Side-chain changes in a nanobody against an Endozoicomonas spore coat protein U domain

The target is a spore coat protein U domain-containing protein from an unclassified Endozoicomonas, and the sequence used may be a single domain of it.

Target sequence: MQLFALEDITFNTAATGDLKGSTPSCVDSNVERYEVSLDTANEFKLAAGSAPAADGIPYTLTYSQKGLTDLVWGAWGSGHLGPGVAAGDFSIDGPIGGKTCSPALDSKITVDIKEADYTGKATGSYSDTVTVVVSSK

The binder is a nanobody of 117 residues with the starting sequence: QVQLQESGGGLVQAGGSLRLSCKASGITVSDSWMTWYRQAPGKERELVALIRVSGSTKTVDSVKGRFTISRDNVQNTVYLEMNNLKPEDTAVYYCNADPLSEPDEYWGQGTQVTVSS

Predicted starting complex, target first:
């Protein structure tokens, strides 16, 4: 089972309000149905260099497939699915195996950052790394 | 500026046919999930049919075999062909666009379909 087409999501600090960004994705699989888990290196917080994770900017990730219920991941205690929790009942679009993932994209990952969570943070570059796992059901 | 313009609604007798159109600007329909929804008075809005970037389609069971979603990439337009219409198909029909490279989705203003018995 393979995941394709993911791109880095970048925000420029000139914006105001809640920040949202998305990347398309595509799953190639030996089976029709799959689960997703999302985890991050910094427990769903954007971190500035070597700053402690507690000083980071919290965010959430949404995995979407049209016509199905969106699933949202966040830090433990956020009210969303916790880091690395496998969930969902998603399906591939097209034949099992051998799928071409361009332009046939079938899923979307969305980053959501609340204005209140980045307002007042120290100036600098903030980043995190997302791990996406797809597994058969 | 994204704009979706529905057309083709109206009054039709049971057993009749209509074709709805959704002309898009500001987005590309072939790079988006395109969906028709409907909302009858006093009911929740429900998904009717979708077409994916790949061109594959899905319809809900209640309209399967009667409704067909399609698109014209040159005209940047999505259609809903509705056949063998029933009074329970009476609703406002909405076009929805969900581009995969963007976090936002977009809605048209809706077009009324009324099926008389």
């Amino acid at each position: 089972m393979q995941l394709f087409a993911l791109e880095d999501i970048t925000f420029n600090t000139a914006a105001t309000g809640d920040l949202k960004g998305s990347t398309p994705s595509c799953v190639d699989s030996n089976v029709e149905r799959y689960e997703v888990s999302l985890d991050t290196a910094n427990e769903f917080k954007l971190a500035a260099g070597s700053a402690p994770a507690a000083d980071g900017i919290p965010y959430t990730l949404t995995y979407s497939q049209k016509g199905l219920t969106d699933l949202v991941w966040g830090a433990w205690g956020s009210g969303h699915l916790g880091p690395g929790v496998a969930a969902g009942d998603f399906s591939i679009d097209g034949p099992i195996g051998g799928k071409t993932c361009s332009p046939a994209l079938d899923s979307k990952i969305t980053v959501d950052i609340k204005e209140a969570d980045y307002t007042g943070k120290a100036t600098g570059s903030y980043s995190d790394t997302v791990t996406v796992v797809v597994s058969s059901k | 500026q994204v704009q979706l313009q529905e057309s083709g609604g109206g009054l039709v007798q049971a057993g009749g046919s209509l074709r709805l159109s959704c002309k898009a600007s500001g987005i590309t329909v072939s790079d988006s999930w395109m969906t028709w929804y409907r909302q009858a008075p006093g009911k929740e809005r429900e998904l009717v049919a979708l077409i994916r970037v790949s061109g594959s389609t899905k319809t809900v069971d209640s309209v399967k075999g009667r409704f067909t979603i399609s698109r014209d990439n040159v005209q940047n337009t999505v259609y809903l062909e509705m056949n063998n219409l029933k009074p329970e198909d009476t609703a406002v029909y909405y076009c929805n666009a969900d581009p995969l490279s963007e976090p936002d989705e977009y809605w048209g203003q809706g077009t009324q379909v009324t099926v008389s018995s």

The site comprises target strand residues Lys20 to Pro24, Cys26, Ser64, Asp106 to Lys108 and Thr110, together with loop residues Gln65 to Gly67, Ile92, Asp93, Thr100, Cys101, Ala104 and Leu105. Numbering is sequential along each chain and follows no antibody scheme. All structures here are computed, and every statement about binding rests on prediction rather than measurement. Mutations are always in the binder, and each variant is made from and compared with the running best, initially the starting design.

The first variant combines leucine 50 to tyrosine and serine 54 to valine in CDR2 with proline 99 to arginine in CDR3, and it scores above the starting design. Tyr50 keeps leucine's contact with target Lys66 and extends to Gly67. Val54 lies against target Asp93, where serine made a hydrogen bond and also touched Ala104. Arg99 only grazes target Lys108, without proline's backbone hydrogen bond. Target Lys66 gains a hydrogen bond from binder Thr35 while losing its polar links to binder Asn96, Asp98 and Glu105. No single mutation can be credited, and all three are carried forward.

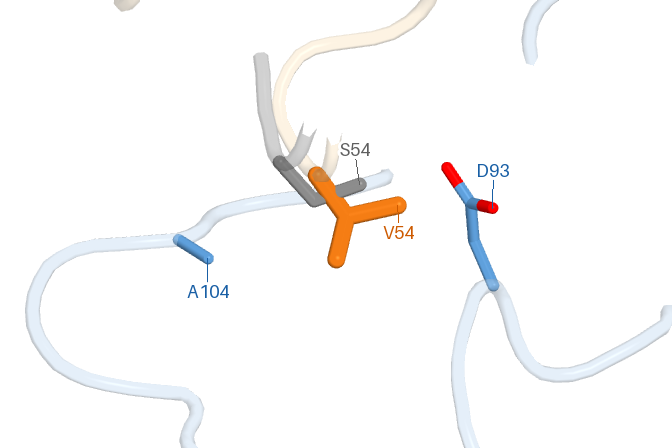
Serine 54 to valine beside target Asp93 and Ala104, with the old side chain gray, the new one orange and target residues blue. Throughout, dashed lines are the polar contacts of just the one model drawn; the text follows the consensus of the predictions, so the two can differ.

Tryptophan 33 to phenylalanine, in CDR1, is predicted to be severely damaging. The tryptophan spans target Ser64 to Lys66 and Asp106 to Lys108, whereas the phenylalanine variant cannot be placed reliably on the target. A single ring is probably too small to bridge both stretches.

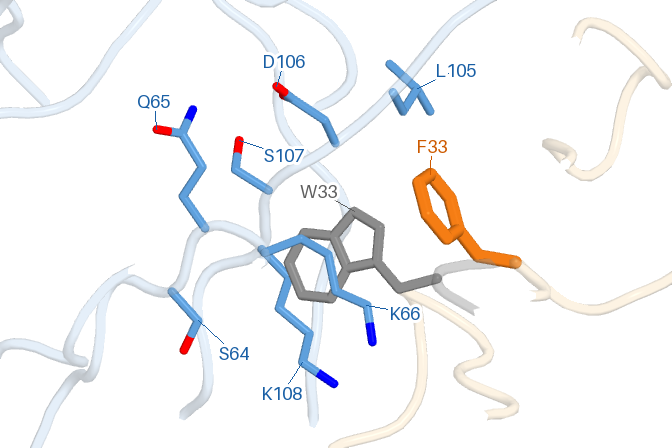
Tryptophan 33 to phenylalanine, shown with target Ser64 to Lys66 and Leu105 to Lys108.

Leucine 100 to isoleucine, in CDR3, scores far below the running best. Leucine rests against target Pro24, Leu105, Asp106 and Ser107, and isoleucine retains only Pro24 and Leu105. Branching closer to the backbone may shorten its reach, although the penalty is large for so modest a change in contacts.

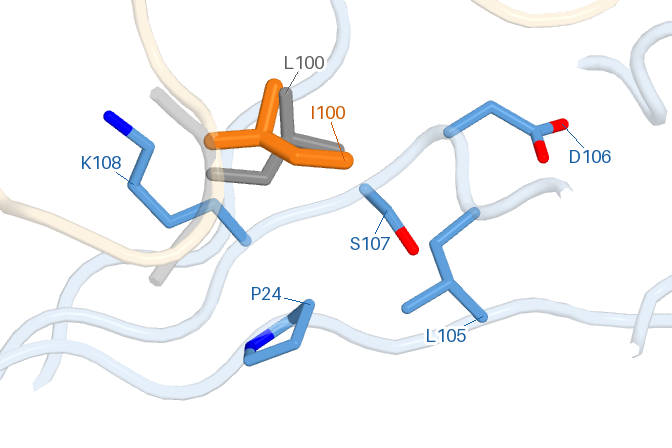
Leucine 100 to isoleucine, shown with target Pro24 and Leu105 to Lys108.

Changing leucine 100 to tyrosine is expected to hurt greatly. The packing around target Pro24 and Leu105 gives way to a complex with no dependable arrangement. A long, rigid aromatic side chain may not fit the space that leucine occupies.

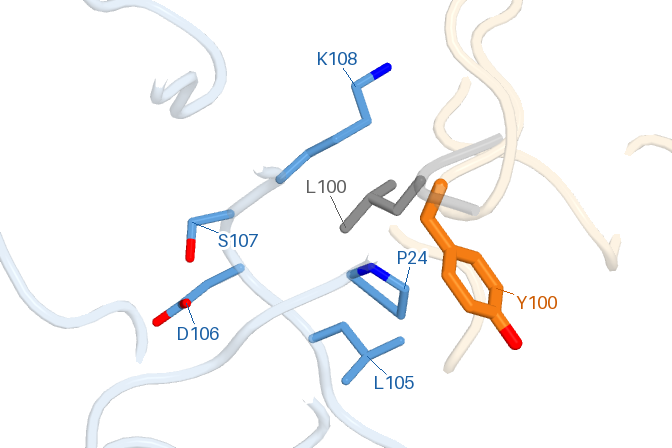
Leucine 100 to tyrosine beside target Pro24 and Leu105 to Lys108.

With tyrosine 50 to glutamate, the variant scores far below the running best. A carboxylate might seem a natural partner for target Lys66, yet the binder's position becomes uncertain. Both tyrosine and the original leucine offer that lysine a nonpolar surface, which suggests that covering its hydrocarbon stem matters more here than matching its charge.

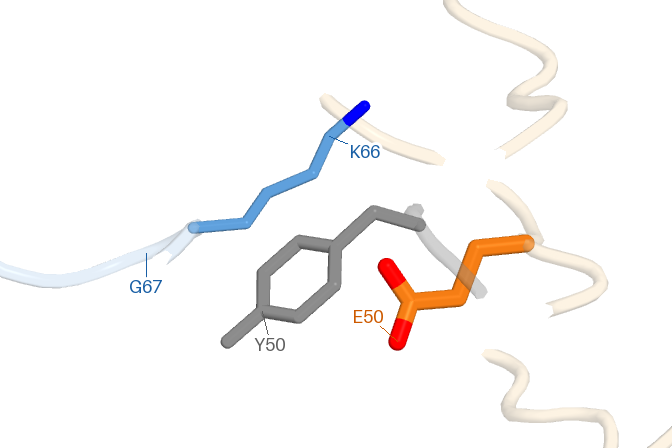
Tyrosine 50 to glutamate, shown with target Lys66 and Gly67.

The next variant joins tyrosine 50 to leucine, arginine 52 to threonine and valine 54 to serine, and is predicted to be very damaging. Positions 50 and 54 regain their starting contacts, and the original polar links to target Lys66 return in place of the Thr35 bond. Thr52 hydrogen-bonds to target Asp93 but lacks arginine's salt bridge there and its bond to the Lys66 backbone. Binder Trp33 also loses target Ser64 and Lys108. Removing the arginine may be costly, but its effect cannot be separated from the two reversions.

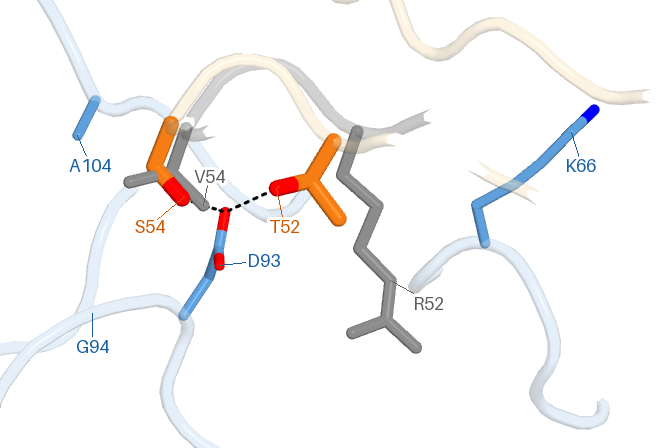
Arginine 52 to threonine and valine 54 to serine, shown with target Lys66, Asp93, Gly94 and Ala104.

Leucine 100 to glutamate is expected to hurt badly. No credible complex is modelled to replace the one in which leucine meets target Pro24 and Leu105. Burying a charge against these nonpolar residues, close to the acidic Asp106, is likely to be unfavorable.

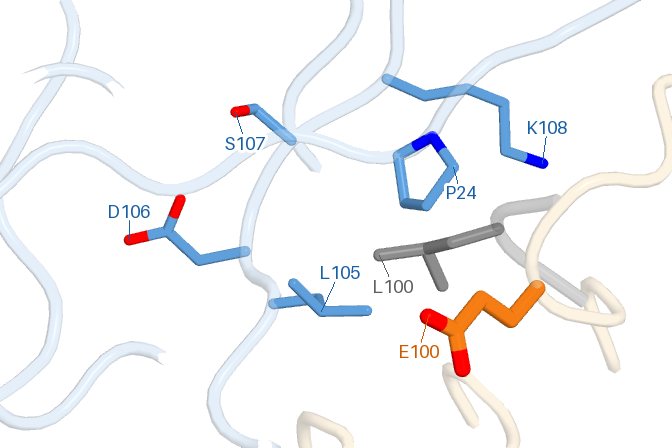
Leucine 100 to glutamate near target Pro24 and Leu105 to Lys108.

Together, tryptophan 33 to isoleucine, valine 53 to tyrosine and serine 56 to arginine score far below the running best. Ile33 keeps only target Lys66 from tryptophan's broad footprint. In CDR2, Tyr53 merely brushes target Pro103 and Leu105, where valine sat against Ala104, and Arg56 trades serine's hydrogen bond to target Asp93 for contact with Thr100. Binder Arg52 gains a salt bridge to target Asp106, but the Thr35 bond to Lys66 disappears. Losing tryptophan could explain the result, though the other mutations may contribute.

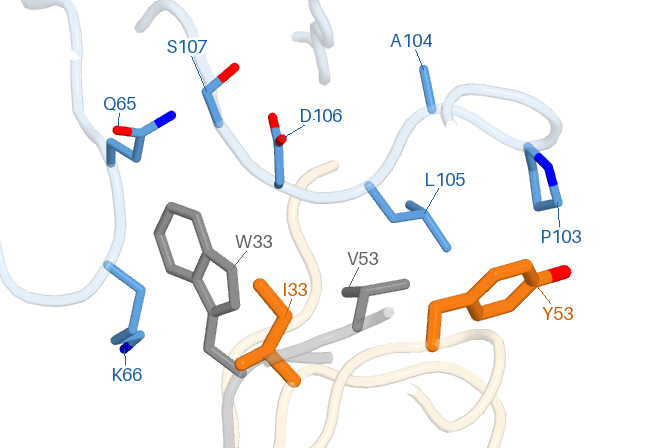
Tryptophan 33 to isoleucine and valine 53 to tyrosine, shown with target Gln65, Lys66 and Pro103 to Ser107.

Serine 56 to leucine is predicted to be tolerated, scoring about level with the running best. The hydrogen bond to target Asp93 is lost, and leucine finds no lasting partner. Binder Trp33 and the backbone of Val53 gain hydrogen bonds to target Asp106, which may compensate. The serine's bond thus appears dispensable, but the mutation brings no gain and is not kept.

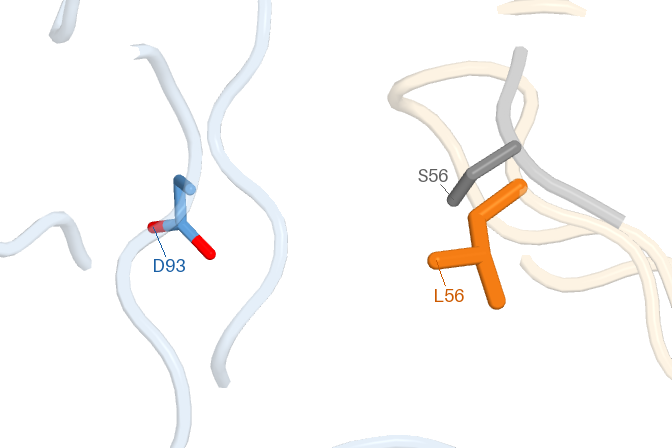
Serine 56 to leucine beside target Asp93.

The variant carrying leucine 100 to glutamine scores far below the running best, and its placement on the target is unresolved. Glutamine is uncharged, so charge alone is unlikely to explain the glutamate result. The surface formed by target Pro24 and Leu105 seems to disfavor polar side chains more generally.

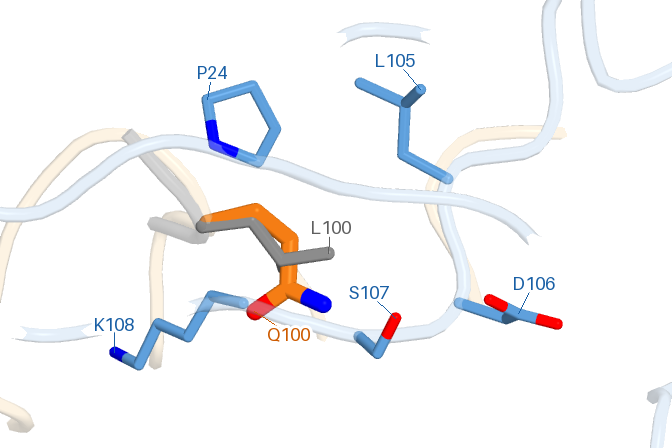
Leucine 100 to glutamine, shown with target Pro24 and Leu105 to Lys108.

Combining tryptophan 33 to histidine, serine 56 to arginine and leucine 100 to methionine is expected to hurt severely. The prediction settles on no trustworthy interface, so new contacts cannot be assigned. Histidine is smaller and more polar than tryptophan, and methionine is more flexible than leucine. Either could loosen the packing along target Asp106 and Ser107, but the separate effects are unknown.

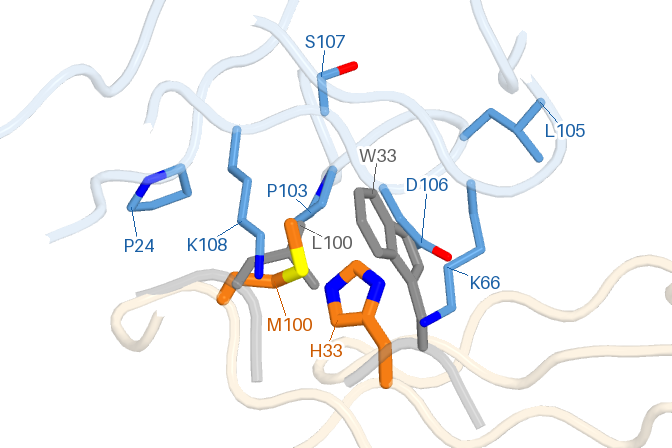
Leucine 100 to methionine and tryptophan 33 to histidine, shown with target Pro24, Lys66, Pro103 and Leu105 to Lys108.

Threonine 35 to asparagine in CDR1, with serine 56 to isoleucine and leucine 100 to methionine, is predicted to be highly damaging. Thr35 touches and hydrogen-bonds to target Lys66 in the running best, while this variant has no well-defined binding mode. Since position 56 accepts leucine, positions 35 and 100 are the likelier causes, though neither mutation is tested alone.

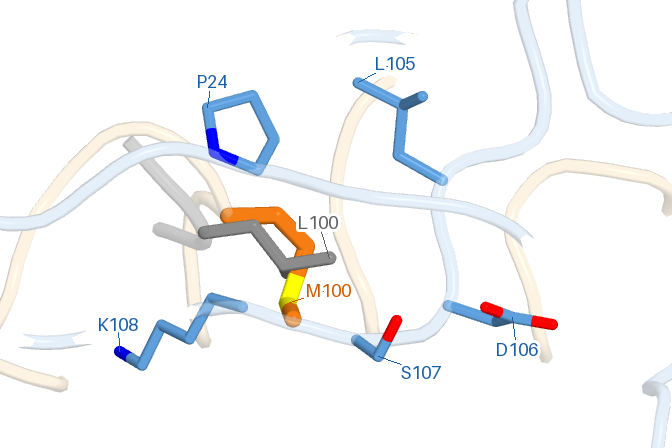
Leucine 100 to methionine beside target Pro24 and Leu105 to Lys108.

Tyrosine 50 to aspartate scores far below the running best. The ring's contacts with target Lys66 and Gly67 have no reliably modelled replacement. As with glutamate, an acid appears to be a poor substitute for nonpolar bulk beside this lysine.

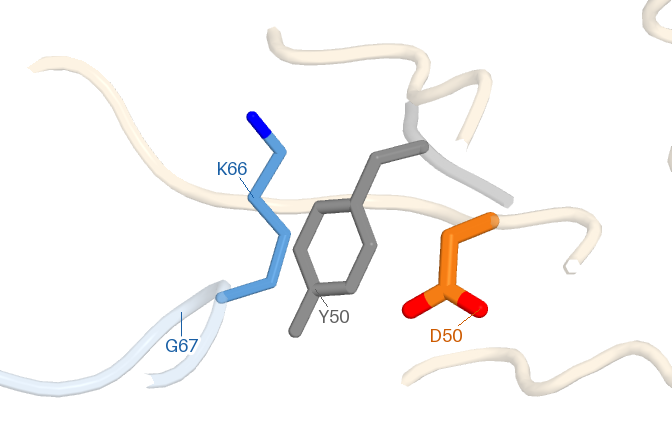
Tyrosine 50 to aspartate, shown with target Lys66 and Gly67.

Valine 53 to threonine is expected to help. Valine simply leans on target Ala104, whereas threonine hydrogen-bonds to the backbone of Leu105. Binder Arg99 also gains a backbone hydrogen bond to target Lys108. Exchanging a methyl for a hydroxyl preserves the side chain's shape, which probably lets it satisfy a backbone group without crowding. This variant becomes the running best.

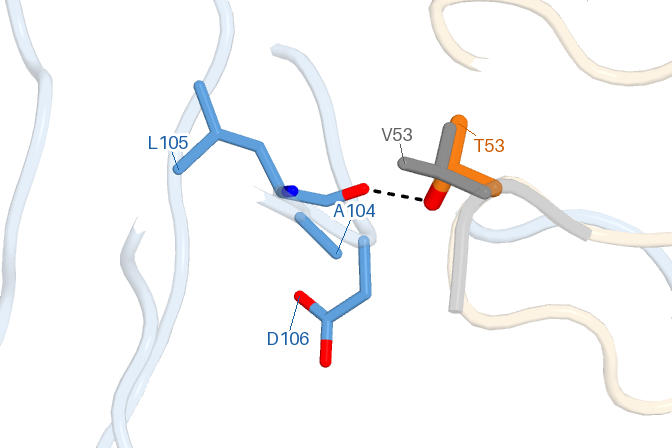
Valine 53 to threonine beside target Ala104, Leu105 and Asp106.

Valine 54 to lysine is predicted to be advantageous. Valine reaches only target Asp93 and Ala104. Lysine keeps both and extends to target Thr100 and Asp106, forming a salt bridge with Asp106 and hydrogen bonds to Thr100 and the Ile92 backbone. A long stem ending in a positive charge seems well matched to this acidic, polar region, and the mutation is carried forward.

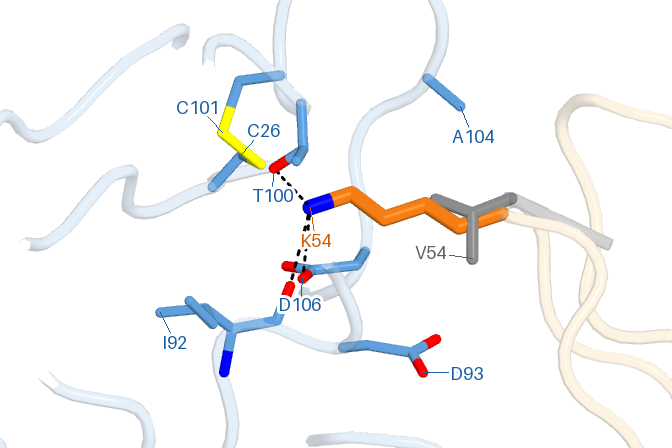
Valine 54 to lysine, shown with target Cys26, Ile92, Asp93, Thr100, Cys101, Ala104 and Asp106.

Leucine 100 to isoleucine, now made alongside Thr53 and Lys54, is predicted to be tolerated, with essentially no change from the running best. Isoleucine again keeps target Pro24 and Leu105 and loses Asp106 and Ser107, so its own contacts do not explain why the earlier penalty vanishes. The added CDR2 bonds may make the interface less dependent on this position. Leucine is retained.

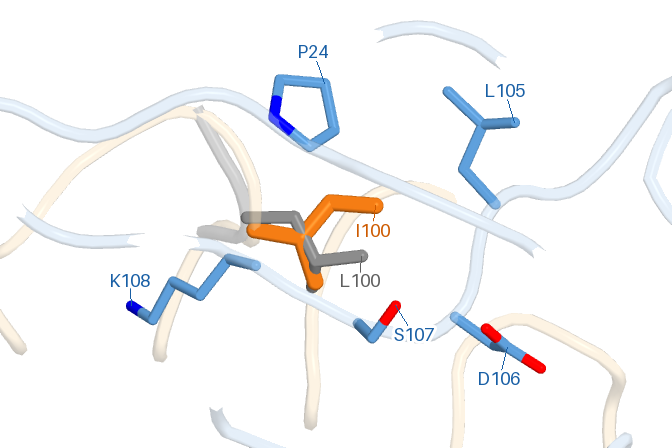
Leucine 100 to isoleucine near target Pro24 and Leu105 to Lys108.

Threonine 53 to phenylalanine scores far below the running best. The hydroxyl that bonds to the target Leu105 backbone is removed, and the complex is no longer modelled with confidence. Valine also lacks that hydroxyl yet is accommodated, so the ring's bulk is the more likely problem, consistent with the earlier variant containing Tyr53.

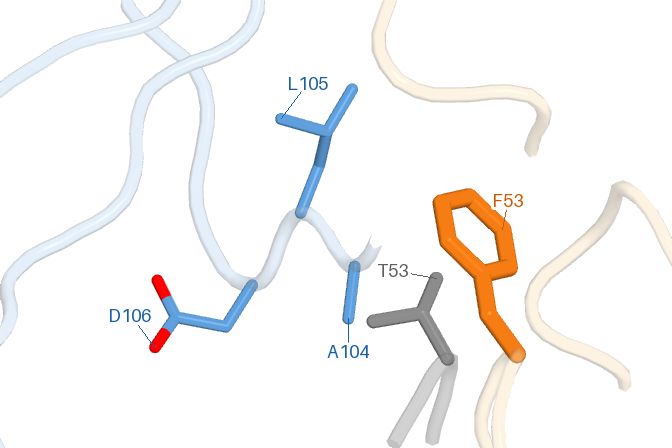
Threonine 53 to phenylalanine beside target Ala104, Leu105 and Asp106.

The best design overall carries leucine 50 to tyrosine, valine 53 to threonine, serine 54 to lysine and proline 99 to arginine. It scores far above the starting design, and its interface is predicted with confidence.

Final sequence: QVQLQESGGGLVQAGGSLRLSCKASGITVSDSWMTWYRQAPGKERELVAYIRTKGSTKTVDSVKGRFTISRDNVQNTVYLEMNNLKPEDTAVYYCNADRLSEPDEYWGQGTQVTVSS

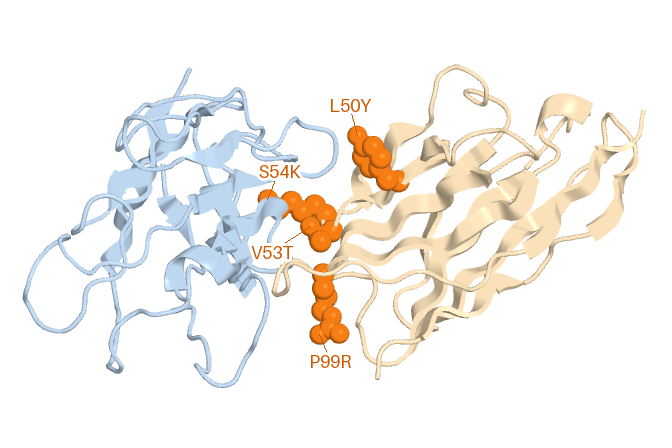
The final complex, with the target pale blue, the binder pale orange and side chains that differ from the start as orange spheres.

The predictions favor a binder that packs across the target's Ser64 to Gly67 and Leu105 to Lys108 stretches. Binder position 33 needs the broad ring of tryptophan to span them. Position 50 favors nonpolar bulk against target Lys66, with tyrosine in the best design, and binder Thr35 and Arg52 hydrogen-bond to the same target residue, although neither is tested alone. Position 100 favors a branched aliphatic side chain against target Pro24 and Leu105, most dependably leucine. Binder Asp98 and the backbones of Arg99 and Glu102 engage target Lys108.

The clearest predicted gains come from a small hydroxyl-bearing residue at binder position 53, facing the target Leu105 backbone, and a long, positively charged one at 54, reaching target Asp106. Position 56 appears to allow some latitude. The predictions argue against smaller residues at 33, acids at 50, aromatic rings at 53, and polar, charged or aromatic side chains at 100.